# Shaping a minibinder for a chagasin family inhibitor

How can a small helical protein cover exposed aromatic rings, answer nearby charges and satisfy the backbone of polar loops, all with one face? That is the problem posed by this site on the chagasin family peptidase inhibitor I42 from Caballeronia.

Target sequence: MRSTFLLACVPLALLACSTQSNPTMNAIRTITEADRGAVVEMRTGERLAVCLNENPSTGFRWALDGEARLFDIEDNRYTAASANLGSGGQTCWFLRAKGVGQEAIAFKLWRHWEGDKSIAKRFEFTASVAPSN

Starting minibinder, 76 residues: DEEKEEFFEFLKGQSKFIYSLLSREISKEDKLEILKQFMLNAAENYKKTDDEKEKKYAIIFYKFVKKIYKEVKKQQ

Co-folded model of the target and the binder:
């Protein structure tokens, strides 16, 4: 009865599986509606994607509400969530931190031609940006 | 007419959006499916509301997408 090697073999297989299932990409952190009100710690030069759900067929689109002084806005792009492209998807805002400090970054879901009375939803988070080394 | 100008702004924005999606490297079949889903969604938006203006937005979008669908469908 030799059960001593059972433990060594099983942990090794699990470790290999664990390291392969979580590859590191170039540090593009994604913020979604689940992160409403979060404080996001980052450094100058780092990028952030803010991805919010919308149904553009209604004319409602997410837009920045106010300024993002500590960031450059590099792109804003719609991506369908699945094969059901006409029923909705995500719009993503690609930001790069350029300034040090703390700033609330806010978004509104609206029809811009109807003005503020059309605002249906809001989203915000707080960025805490430290200098890069 | 403010309402008419609002619908014009809506269509202008939707035109840019739809054609941006259709400019991707995707098949004719995929383009038709995207457009069909937009038409179905517009019909659902029409049914879900009692607001007269929202019904008009849905009708306008449906007709616009249907026109594009027919155009894409007849391509060789």
């Amino acid at each position: 009865m030799r059960s001593t090697f059972l433990l060594a073999c099983v942990p090794l297989a699990l470790l290999a599986c664990s390291t392969q299932s979580n590859p590191t990409m170039n540090a593009i952190r994604t913020i979604t509606e689940a992160d409403r009100g979060a404080v996001v710690e980052m450094r100058t030069g780092e990028r952030l994607a803010v991805c919010l759900n919308e149904n553009p067929s209604t004319g409602f689109r997410w837009a920045l509400d106010g300024e993002a002084r500590l960031f450059d806005i590099e792109d804003n792009r719609y991506t369908a969530a699945s094969a059901n492209l006409g029923s909705g998807g995500q719009t993503c805002w690609f930001l790069r931190a350029k300034g040090v400090g703390q700033e609330a970054i806010a978004f509104k879901l609206w029809r811009h031609w109807e003005g503020d009375k059309s605002i249906a939803k809001r989203f915000e988070f707080t960025a805490s940006v430290a200098p890069s080394n | 007419d403010e309402e008419k100008e609002e619908f014009f702004e809506f269509l202008k924005g939707q035109s840019k959006f739809i054609y941006s999606l259709l400019s991707r490297e995707i098949s004719k079949e995929d383009k038709l499916e995207i457009l069909k889903q937009f038409m179905l969604n517009a019909a659902e938006n029409y049914k879900k509301t009692d607001d007269e203006k929202e019904k008009k937005y849905a009708i306008i979008f449906y007709k616009f997408v249907k026109k594009i669908y027919k155009e894409v469908k007849k391509q060789q």

All structures and binding effects here are computed, not measured.

At the start, the binder's helix 1 runs from target W113 past P56 to Y78. Helix 2 meets the target loops holding S57 and G86, and helix 3 faces target R111 and E114. Each trial makes a swap in the parent, the best binder design so far.

## Beside the target's D75–Y78 strand

What does R24→W do in the loop after helix 1?

Result: The swap is predicted to weaken binding greatly. Binder R24 only grazes target Y78, yet the tryptophan variant has no reliably modelled complex. So faint a contact does not explain the loss.

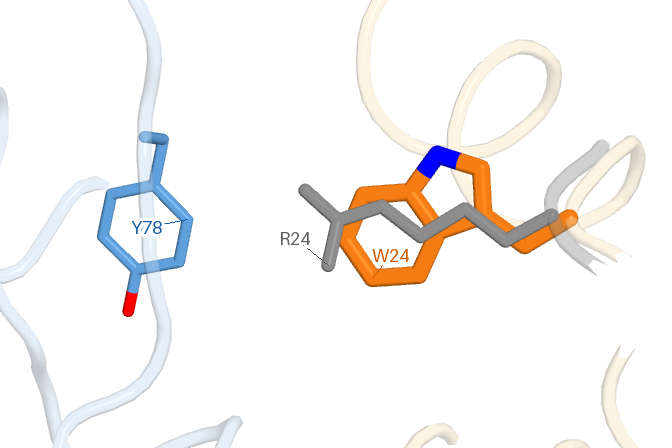
R24→W overlaid on the parent's pose near target Y78, with the old side chain gray, the new one orange and target residues blue. Each close-up shows one of several predicted models, with close polar atoms joined by dashes; the discussion ignores those that don't recur across predictions.

What about S20→K, on helix 1?

Result: Lysine is predicted to strengthen binding, and it is carried forward. The serine has no lasting partner, whereas K20 forms a salt bridge with target D75 and a hydrogen bond to the backbone of target N76. Its length probably brings a positive charge within reach of the acid.

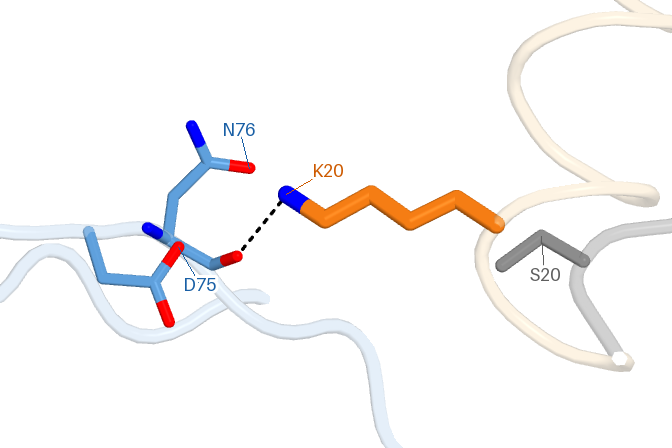
S20→K with target D75 and N76.

## Around target S57 and Y78

How does N45→F fare on helix 2?

Result: It is expected to hurt badly. In the parent, N45 hydrogen-bonds to target N55 and S57; with phenylalanine, no dependable binding arrangement emerges. The ring cannot replace those bonds and may crowd the loop.

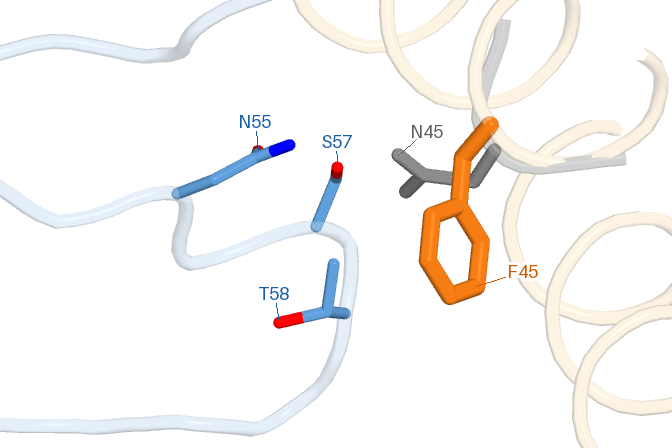
N45→F overlaid on the parent's pose, with target N55, S57 and T58.

What happens when F17→Y adds a hydroxyl on helix 1?

Result: Binding is predicted to weaken sharply. F17 rests against target P56, R61 and Y78, while tyrosine keeps only Y78. Binder Q14 gains a hydrogen bond to target R61, but binder R24 loses its bond to the Y78 backbone and binder Q37 leaves target L85. The hydroxyl may keep the ring from seating fully.

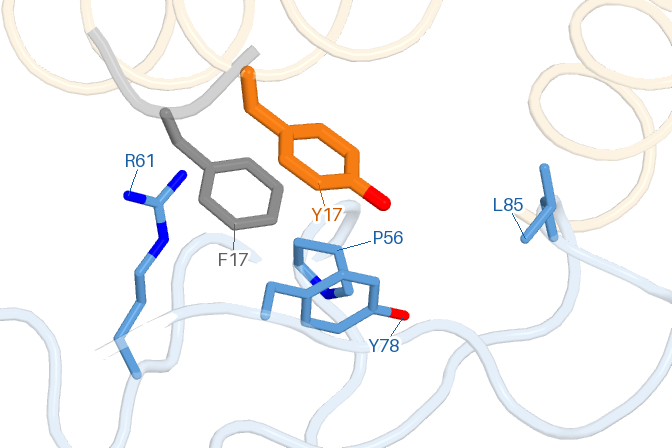
F17→Y with target P56, R61, Y78 and L85.

And F38→H, on helix 2?

Result: This swap is expected to hurt. Both rings lie against target Y78, but the variant lacks the hydrogen bond from binder R24 to that residue's backbone. Histidine, smaller and more polar, may support this aromatic patch less well.

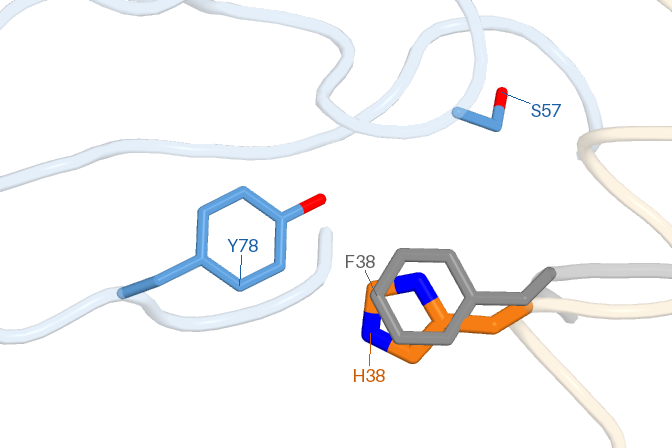
F38→H with target S57 and Y78.

## From target R111 and W113 to the S57 loop

What follows from E54→W on helix 3?

Result: Much weaker binding is predicted. E54 forms a salt bridge with target R111, and the variant cannot be placed on the target with confidence. Tryptophan can stack on arginine, but here that seems no substitute for an opposite charge.

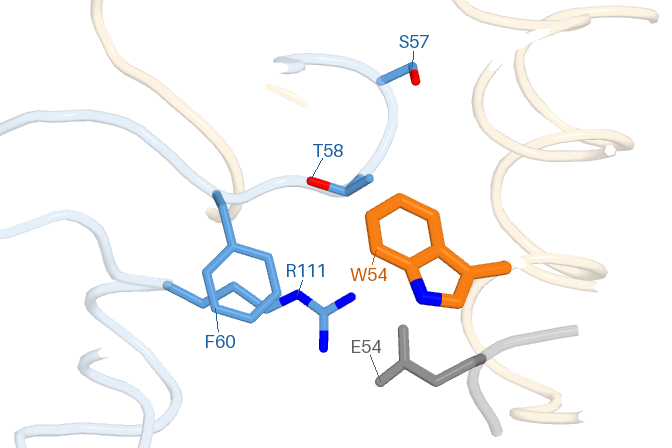
E54→W overlaid on the parent's pose, with target S57, T58, F60 and R111.

What if N45→Q lengthens the helix 2 amide by a carbon?

Result: Glutamine is predicted to weaken binding. Asparagine's hydrogen bonds to target N55 and S57 give way to simple contact with target T58. The functional group is the same, which suggests that its exact reach matters.

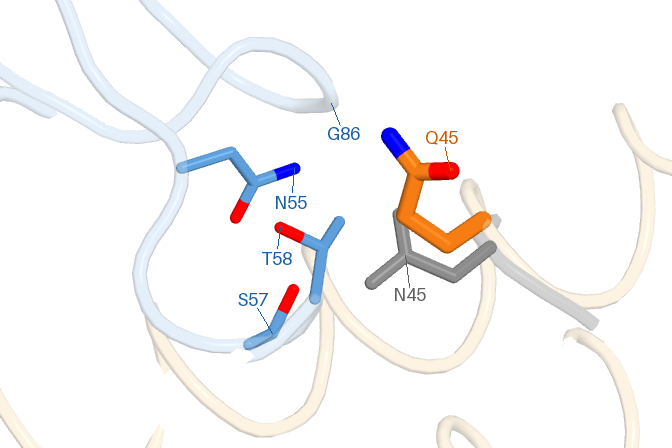
N45→Q with target N55, S57, T58 and G86.

How about A42→K, a turn earlier on that helix?

Result: It is expected to hurt severely. A42 just brushes target S57, and the lysine variant yields no trustworthy pose. There is probably too little room for a long, charged side chain.

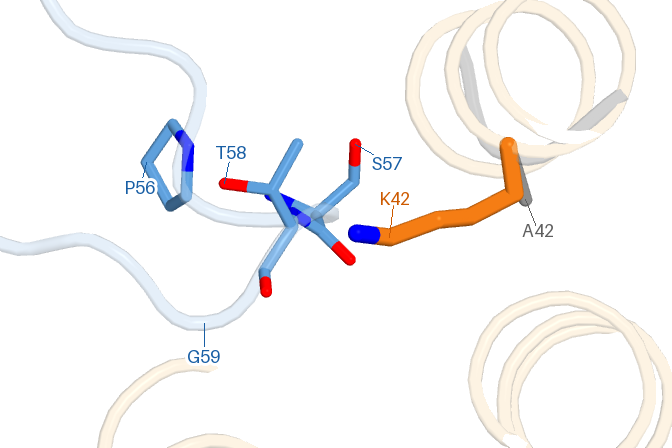
A42→K overlaid on the parent's pose, with target P56, S57, T58 and G59.

What does E9→G do on helix 1?

Result: Glycine is predicted to weaken binding greatly. E9 lies against target W113, and without its side chain the binder's placement becomes uncertain. Lost packing and glycine's tendency to loosen helices could both contribute.

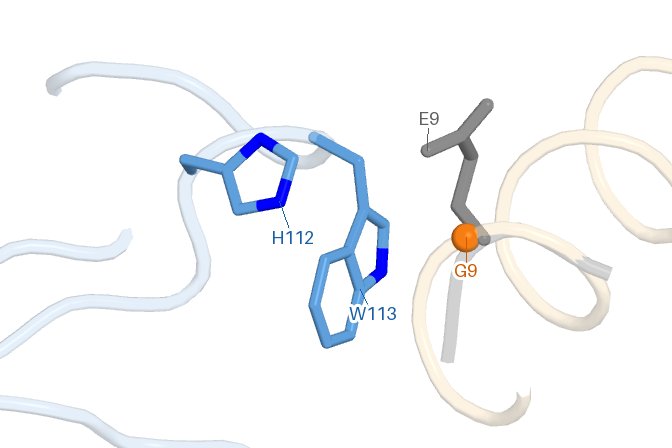
E9→G overlaid on the parent's pose, with target H112 and W113.

## Helix 2 and the target's loops

What comes of trimming a side chain with L40→A?

Result: Predicted binding stays about level, so the parent keeps leucine. L40 skims target L85, and alanine skims L85 and G86. Binder F38 gains contact with target P56, and binder N41 gains hydrogen bonds to the backbone of target S87 and G88, without a clear net benefit.

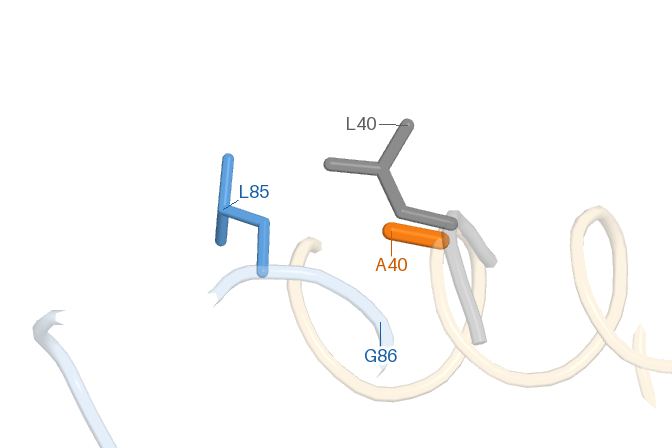
L40→A with target L85 and G86.

What about N41→D, next door?

Result: Aspartate is expected to help, and it joins K20 in the parent. N41 had merely rested against target G86 in the preceding parent; D41 keeps that contact and hydrogen-bonds to the backbone of target G86, S87 and G88. A carboxylate is a good acceptor for backbone NH groups, which likely suits this loop.

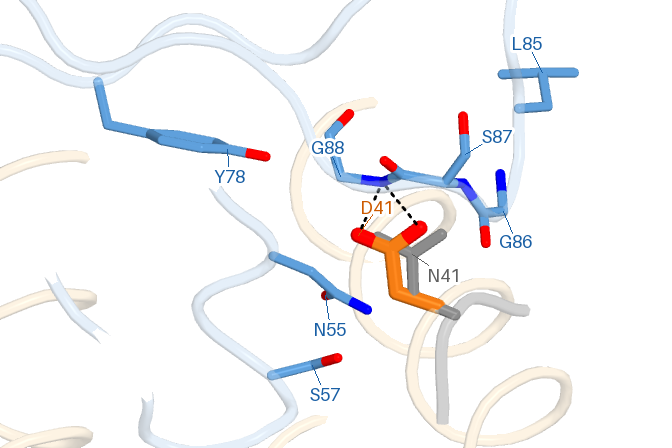
N41→D with target N55, S57, Y78 and the L85–G88 loop.

With binder D41 in place, how does N45→F fare?

Result: Again, binding is predicted to weaken drastically. The swap removes the amide that bonds to target N55 and S57, and no convincing complex remains. D41 apparently cannot compensate.

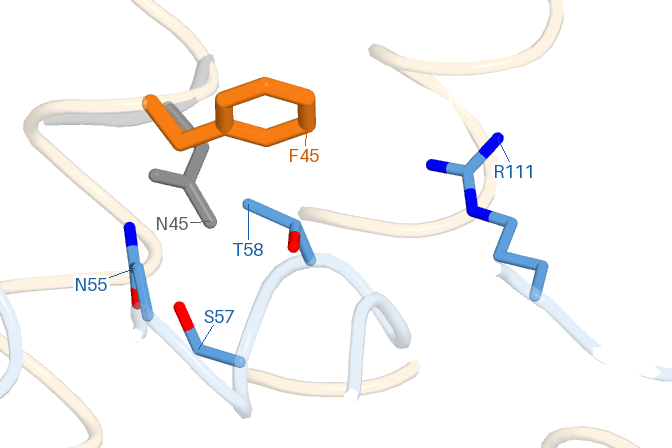
N45→F overlaid on the parent's pose, with target N55, S57, T58 and R111.

What happens with A42→E?

Result: This is expected to hurt a great deal. Alanine's light touch on target S57 is replaced by a salt bridge to target K121, but with the binder in a different pose. Since lysine also fares poorly here, bulk or charge of either sign seems incompatible with the original fit.

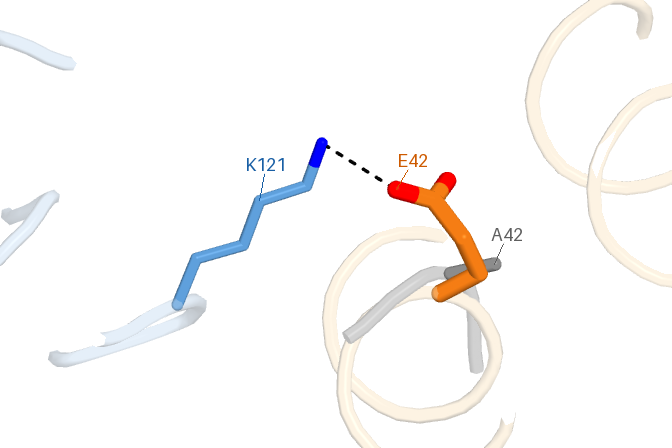
A42→E with target K121, the parent binder overlaid on the new pose.

And L40→K?

Result: Little change in binding is predicted, and leucine stays. L40 lightly touches target L85 and G86, while lysine finds no steady partner. Binder D41 loses its hydrogen bond and packing with G86 but settles against target S87. Together with the alanine trial, this suggests position 40 is peripheral.

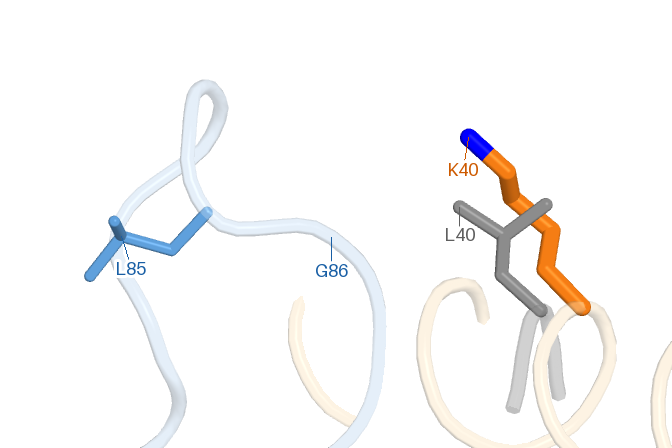
L40→K with target L85 and G86.

## Along helices 1 and 2

What does G13→S do in the middle of helix 1?

Result: Serine is predicted to strengthen binding, and the parent takes it on alongside K20 and D41. Glycine makes no consistent contact, whereas S13 nestles against target W113, although binder Y57 stops packing on that ring. Serine may fill a small gap, steady the helix, or both.

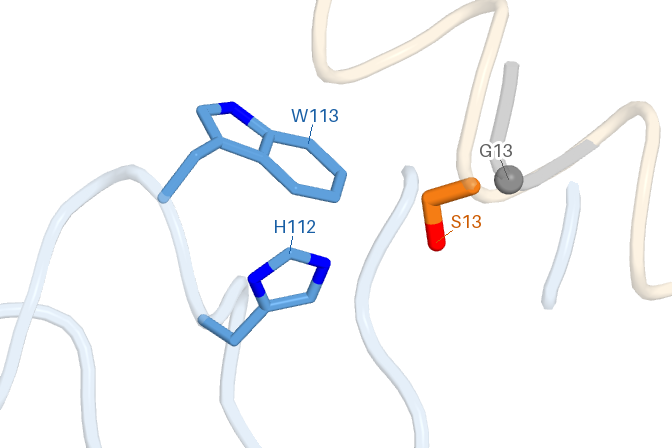
G13→S with target H112 and W113.

How about L21→W, farther along helix 1?

Result: The swap is expected to hurt. Leucine scarcely reaches target Y78, while tryptophan hydrogen-bonds to its backbone. The contacts do not explain the loss, though accommodating the larger ring may carry a cost.

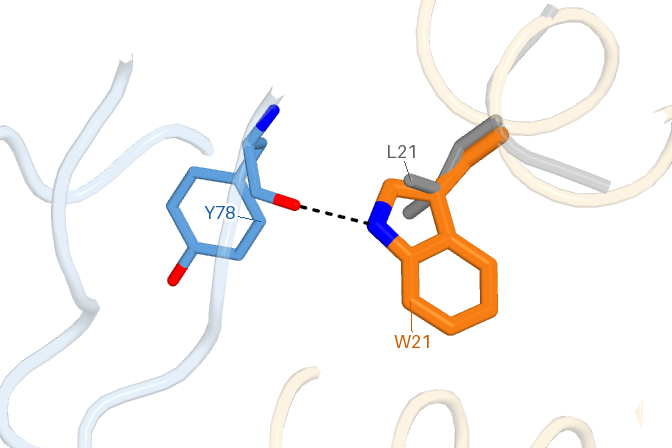
L21→W with target Y78.

What does N45→F do on helix 2, now that the parent also has S13?

Result: Far weaker binding is predicted here too. N45 still hydrogen-bonds to target N55 and S57, and the variant again lacks a reliable pose. The same outcome in different parents points to a local need for a compact polar group.

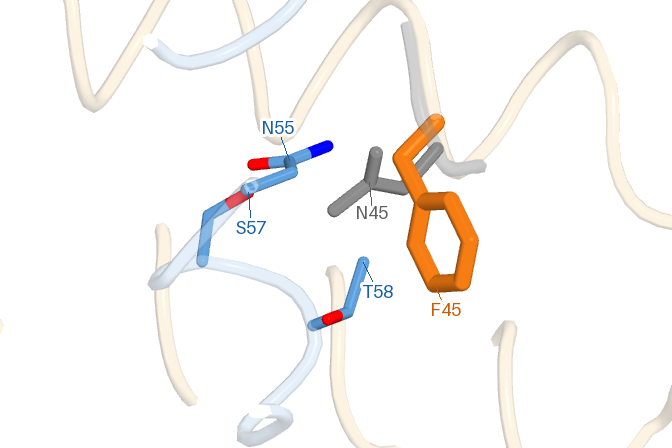
N45→F overlaid on the parent's pose, with target N55, S57 and T58.

## The whole interface

The best design is S20→K + N41→D + G13→S. Its interface is confidently modelled, and it is predicted to bind much more strongly than the start.

Final sequence: DEEKEEFFEFLKSQSKFIYKLLSREISKEDKLEILKQFMLDAAENYKKTDDEKEKKYAIIFYKFVKKIYKEVKKQQ

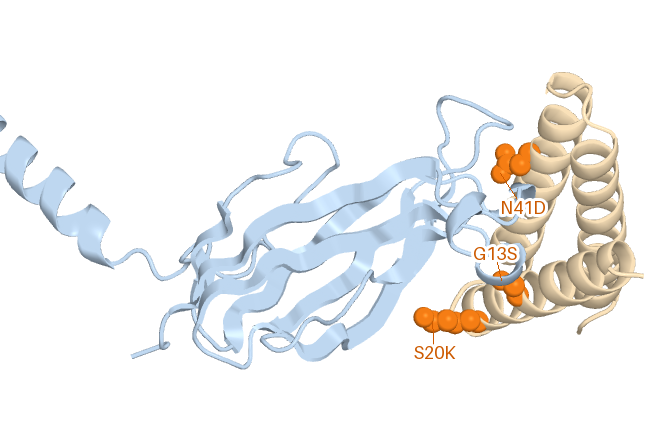
The final complex, with the target pale blue, the binder pale orange and side chains that differ from the start as orange spheres.

So what does this target want? At its loops, the predictions favor short polar side chains: aspartate at binder position 41 for the target's G86–G88 backbone, and asparagine at 45 for target N55 and S57. Against target Y78, they favor phenylalanine at binder positions 17 and 38 over the more polar rings tried.

Target W113 is covered by binder E6, E9, F10 and S13, with Y57 hydrogen-bonding to it. Of these, only positions 9 and 13 are tested, and each does better with its side chain than with glycine. At the edges, the predictions favor matched charges: binder K20 for target D75 and binder E54 for target R111. Binder K53 also pairs with target E114, though no trial probes it.

Binder position 40 tolerates alanine or lysine. Elsewhere, the predictions favor keeping position 42 small and uncharged, avoiding extra length or a ring at 45, and avoiding tryptophan at 21, 24 and 54.